User: Which surface does the binder cover on this PspA/IM30 family protein from Chloroflexota?

Target: MDLLKKVELLINAKTRSALPRRKRTSPLDEEEARLLAEIRAALGDVTAKERELAGRIKTEQAQAEAAAERGDIENHMAHTRRLTELEHHLKQESTLAINLEEKLAELEAQLNLAQQAVEREEQKAARRAADADSVLARDEAAVDPRVEEILRAAPEPAPPQIDDVDLERRKSRLSD

Starting minibinder: GPSDRRAEARRLIDIAFSFLDDLDAAADDDDDDDDDDAEDRYRRRSRLRRRALTALLQAVRHLRSL

A model of the two together, with the target as the first chain:
Amino acid sequence: MDLLKKVELLINAKTRSALPRRKRTSPLDEEEARLLAEIRAALGDVTAKERELAGRIKTEQAQAEAAAERGDIENHMAHTRRLTELEHHLKQESTLAINLEEKLAELEAQLNLAQQAVEREEQKAARRAADADSVLARDEAAVDPRVEEILRAAPEPAPPQIDDVDLERRKSRLSD
Amino acid sequence: GPSDRRAEARRLIDIAFSFLDDLDAAADDDDDDDDDDAEDRYRRRSRLRRRALTALLQAVRHLRSL
């Protein structure tokens, strides 16, 4: 992928956040998609810092070797000390970044499961609506068979819309 | 300090994991349930997802600041 294509993808991501949202079937709503994109962008920055640290480590290694070759014990020890500190720093940051990426991958797997659960609930709601129509028809047909003919002509009701908004606003402290 | 930022990132990753555990438990409820509670389950799961994502975002911001 070349630089121009990467720039186009970035522009498209910014444009999507500014445009009216299209109808979607995904469990990721616009806020969840925005949070995920921000996490991915920030991880890119962390990766860039890790590459910078790795470059500094290589420089300190070369300087420590050069000092050792010329018998400069003081500078050899100074470069070795800085090298040890940088390696420790990089190891700690990489460990946290790896853990974070693992949790993000687990969350993405949970979002896939949530999509399957939403699809099952929509199917259950459709079956319940059909069953309710059938139960009503059975009750009335038990009284008068002519009523069953009338109910068979009745249109199927529209499924209800899902509303996901209310409980998040009052107790969410994690958006701080 | 950098060690403070690393410790906070670790705590936030652990918090996100806690919400993911709750999300797994919420997924197991599908089969038990009174259908009248379906919207409440959906909203609870969506809230858990947003909380986990928010904790992860805060964690990575601490790592970026190192």

Reply: Its two helices lie along a helical face of the target, where I39, L96, L100 and L107 form a hydrophobic strip bordered by charged residues such as E32, E38 and K103. All structures and binding outcomes here are computed, not measured.

User: Binder D35 has no steady contact, and L63 rests on target L96. Do D35→E and L63→Q weaken binding?

Reply: Yes, predicted binding is far weaker, with no reliable placement. Glutamine may be too polar for that patch, though the substitutions aren't separated.

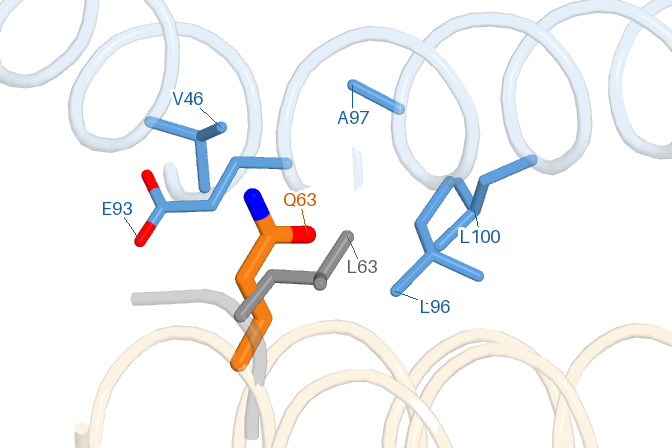
L63→Q overlaid on the earlier pose near target L96 and L100, with the old side chain gray, the new orange and target residues blue. Dashes in these pictures mark polar contacts in a single prediction; some don't hold up in repeat predictions, and the text doesn't count them.

User: Binder I13 touches target N99 and L100. Would I13→V bind less well than the incumbent, the best design so far?

Reply: Yes, much less well in the model, which finds no convincing pose. Valine is one carbon smaller and may leave a gap.

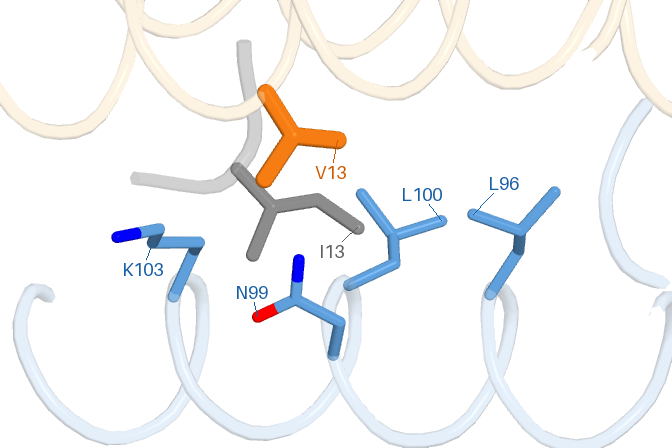
I13→V beside target N99 and L100.

User: Neither D30 nor D35 on the binder holds the target. Should I worry about D30→A with D35→Y?

Reply: Yes, binding is predicted to worsen. The pose shifts, but neither new residue makes steady contact, so the contacts don't explain the loss.

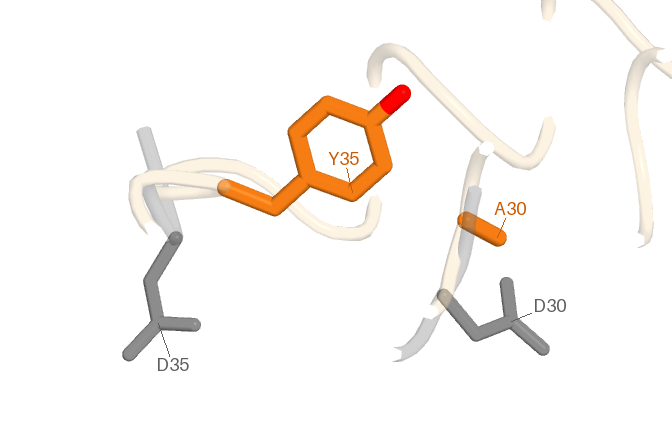
D30→A and D35→Y, old binder overlaid on the new pose, with no target residue nearby.

User: Binder P2 makes no lasting contact, while Y42 leans on target V118. Do P2→R and Y42→A make a weaker binder?

Reply: Stronger, in fact, by prediction, so this design becomes the incumbent. R2 hydrogen-bonds to target H89, A42 loses the V118 contact, and binder R50 gains a salt bridge to target E31. The new polar contacts may help, but neither substitution can be credited alone.

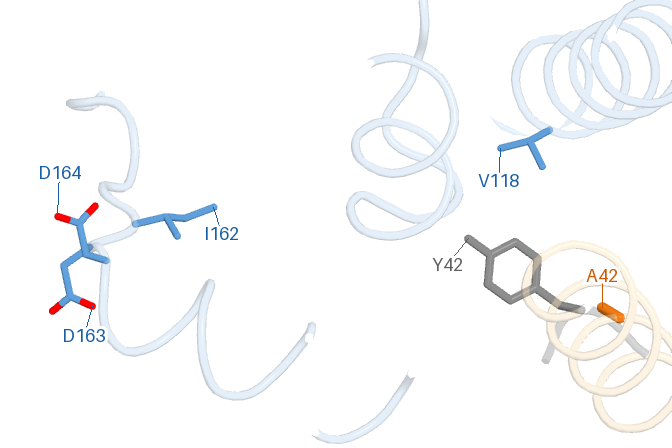
Y42→A near target V118 and I162.

User: Binder R6 hydrogen-bonds to target Q92 and touches L96. Binder L66 meets E93, its backbone bonding to K49. Would R6→N with L66→Y bind less well?

Reply: Yes, far less well, the model says. The pose moves, N6 keeps only L96, and Y66 just grazes K49. Binder R10 loses L96 too, although L63 gains L100. Losing hydrogen bonds from both helices probably loosens this end.

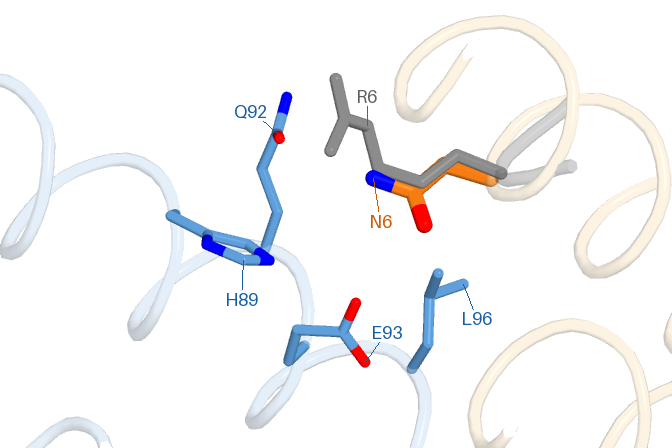
R6→N near target Q92 and L96.

User: Binder F17 lies against target K103. Might F17→L wreck binding?

Reply: Yes, a large loss is predicted, with no trustworthy pose. An aromatic ring can interact favorably with lysine's charge, which leucine cannot.

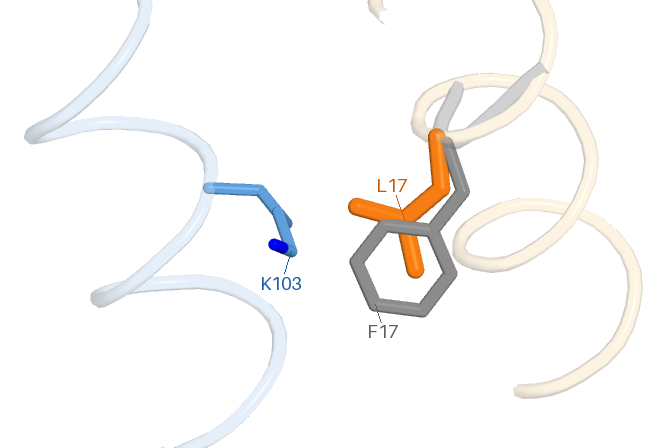
F17→L overlaid on the earlier pose beside target K103.

User: Binder D28, in the first helix, has no steady partner. Is the D28→A design weaker?

Reply: Not weaker, just about equivalent in the prediction. A28 also stays off the target, so this charge seems dispensable.

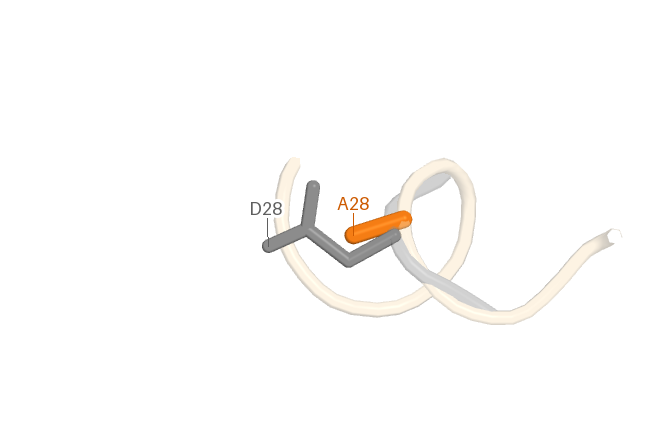
D28→A, old binder overlaid on the new pose, with no target residue nearby.

User: Binder R49 forms a salt bridge with target E32 and lies along L107 and L111. Would R49→F bind less well?

Reply: Yes, modelled binding drops sharply and the placement becomes uncertain. Phenylalanine could cover leucines but cannot pair with glutamate, whereas arginine does both.

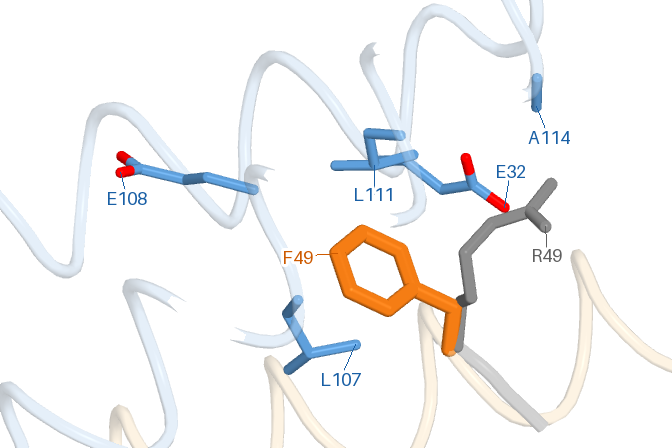
R49→F overlaid on the earlier pose near target E32, L107 and L111.

User: Binder L57 sits against target E38 and I39. Should L57→Q worry me?

Reply: Yes, binding is expected to be far worse, and no dependable pose emerges. A polar amide is probably a poor cover for I39.

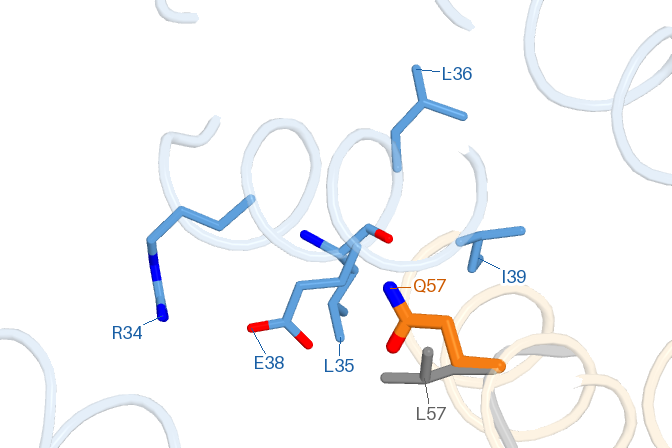
L57→Q overlaid on the earlier pose near target E38 and I39.

User: Binder F17 contacts target K103, and A52 contacts L107. Do F17→Y and A52→L weaken the design?

Reply: Yes, greatly, according to the prediction, which cannot settle on a pose. Leucine may crowd L107, or tyrosine's hydroxyl may fit badly; either could be responsible.

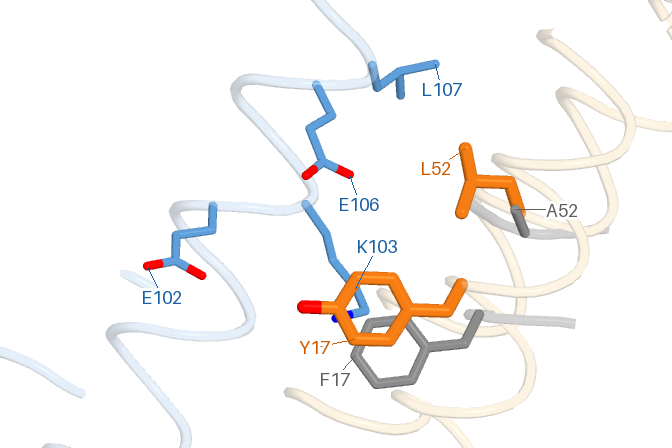
F17→Y and A52→L near target K103 and L107.

User: Would F17→Q, replacing that same ring against target K103, bind less well than the incumbent?

Reply: No, it is predicted to bind better and becomes the incumbent. Q17 keeps touching K103 and adds a hydrogen bond to it. The pose shifts, binder I13 reaches K103, and R50 loses its bridge to E31. The amide likely suits lysine better than phenylalanine's ring does, while leucine offers its charge nothing.

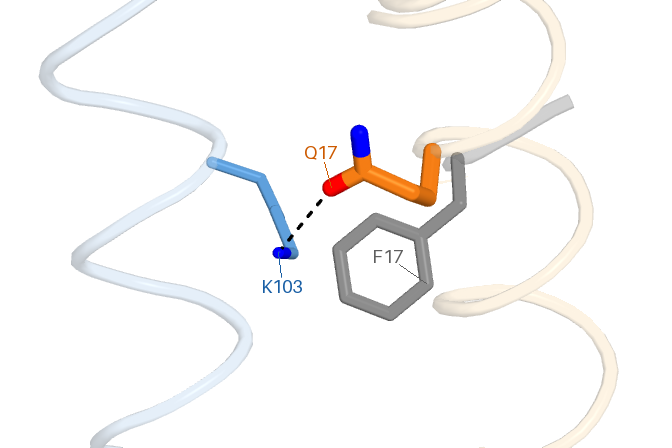
F17→Q beside target K103.

User: Binder L20 touches target K103, E106 and L107, while L53 nestles among E32, L35, L36, I39 and L107. Could L20→K with L53→V spoil binding?

Reply: Yes, predicted binding is far worse, without a credible pose. Lysine might repel K103 and valine might underfill the hydrophobic pocket, but their effects can't be told apart.

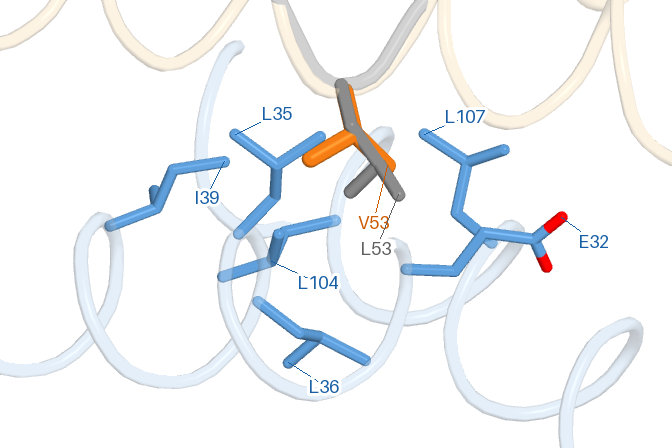
L53→V overlaid on the earlier pose near target L35, I39 and L107.

User: Binder D31, in the loop, has no steady contact. Does D31→Q weaken binding?

Reply: No, the computed result is about equivalent. Q31 doesn't engage the target either, which probably explains it.

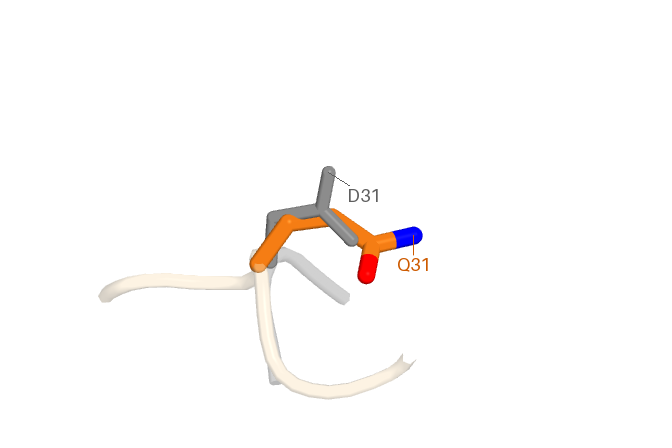
D31→Q, with no target residue nearby.

User: Binder S46 hydrogen-bonds to target E32 in the incumbent. Would S46→A, together with D31→Q in the contact-free loop position, bind less well?

Reply: No, about as well in the model. The pose shifts, Q31 stays clear, and A46 only brushes E32, suggesting the hydrogen bond adds little.

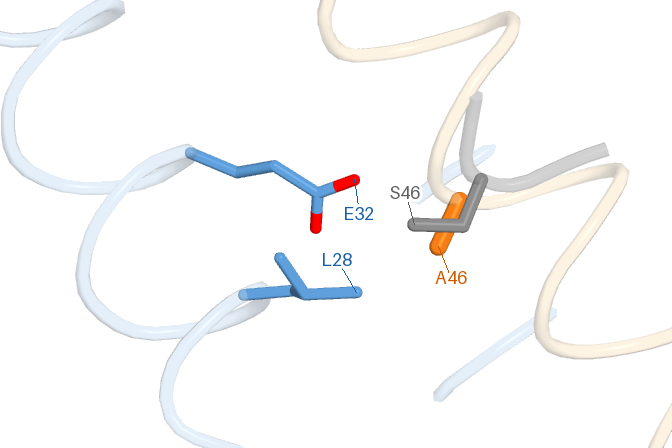
S46→A near target L28 and E32.

User: Should I worry about S46→A alone, given that bond to E32?

Reply: No, it seems to leave predicted binding alone. A46 hardly reaches E32, and binder L53 loses touch with target L36. Binder R49 and R50 may already satisfy E32.

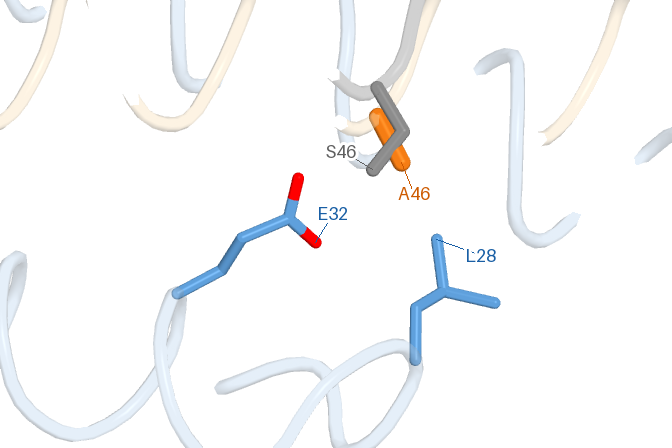
S46→A beside target E32 and L28.

User: Binder L66, at the chain's end, touches target E93 and bonds through its backbone to K49. Is L66→M weaker?

Reply: Not weaker, just comparable, by prediction. M66 keeps both interactions, plausibly because methionine is similar in size and the hydrogen bond needs only backbone.

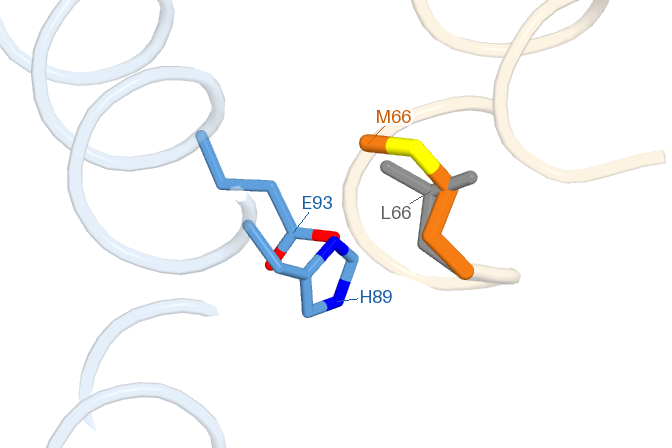
L66→M near target H89 and E93.

User: Which design is best overall?

Reply: The one carrying P2→R, Y42→A and F17→Q. It is predicted to bind far better than the start, with a confidently modelled interface, although R2's bond to H89 does not persist.

Final minibinder: GRSDRRAEARRLIDIAQSFLDDLDAAADDDDDDDDDDAEDRARRRSRLRRRALTALLQAVRHLRSL

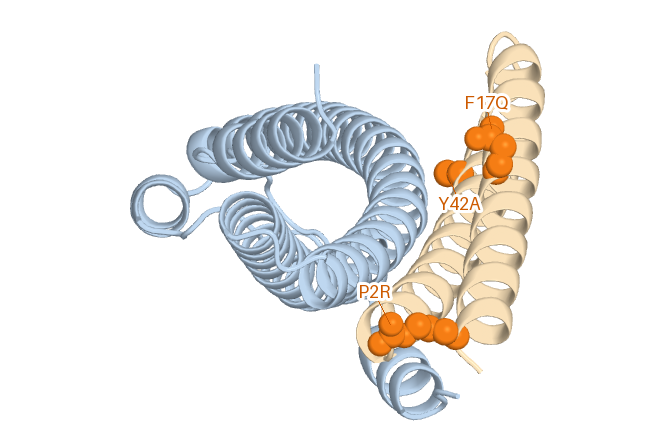
The final complex, target pale blue and binder pale orange, with side chains that differ from the start as orange spheres.

User: What does this target want from a binder?

Reply: The predictions favor full-sized hydrophobic side chains along the strip: binder I13 against target L100, and L57 against I39. Binder L20, L53, L63 and the small A52 look worth keeping, though they change only in paired substitutions. L56 and V60 add hydrophobic contact but are untested.

At the edges, the models favor polar partners: glutamine at binder position 17 for target K103, and arginine at 49 for E32. Binder R6, R50, R61 and R64 also pair with acidic residues, though their separate contributions are unknown. Binder positions 28, 31 and 46 tolerate the substitutions tried, and 66 accepts methionine.

The predictions argue against shrinking I13, making L57 polar, or placing leucine at 17 or phenylalanine at 49. They also caution against assuming that residues away from the interface are always free to change.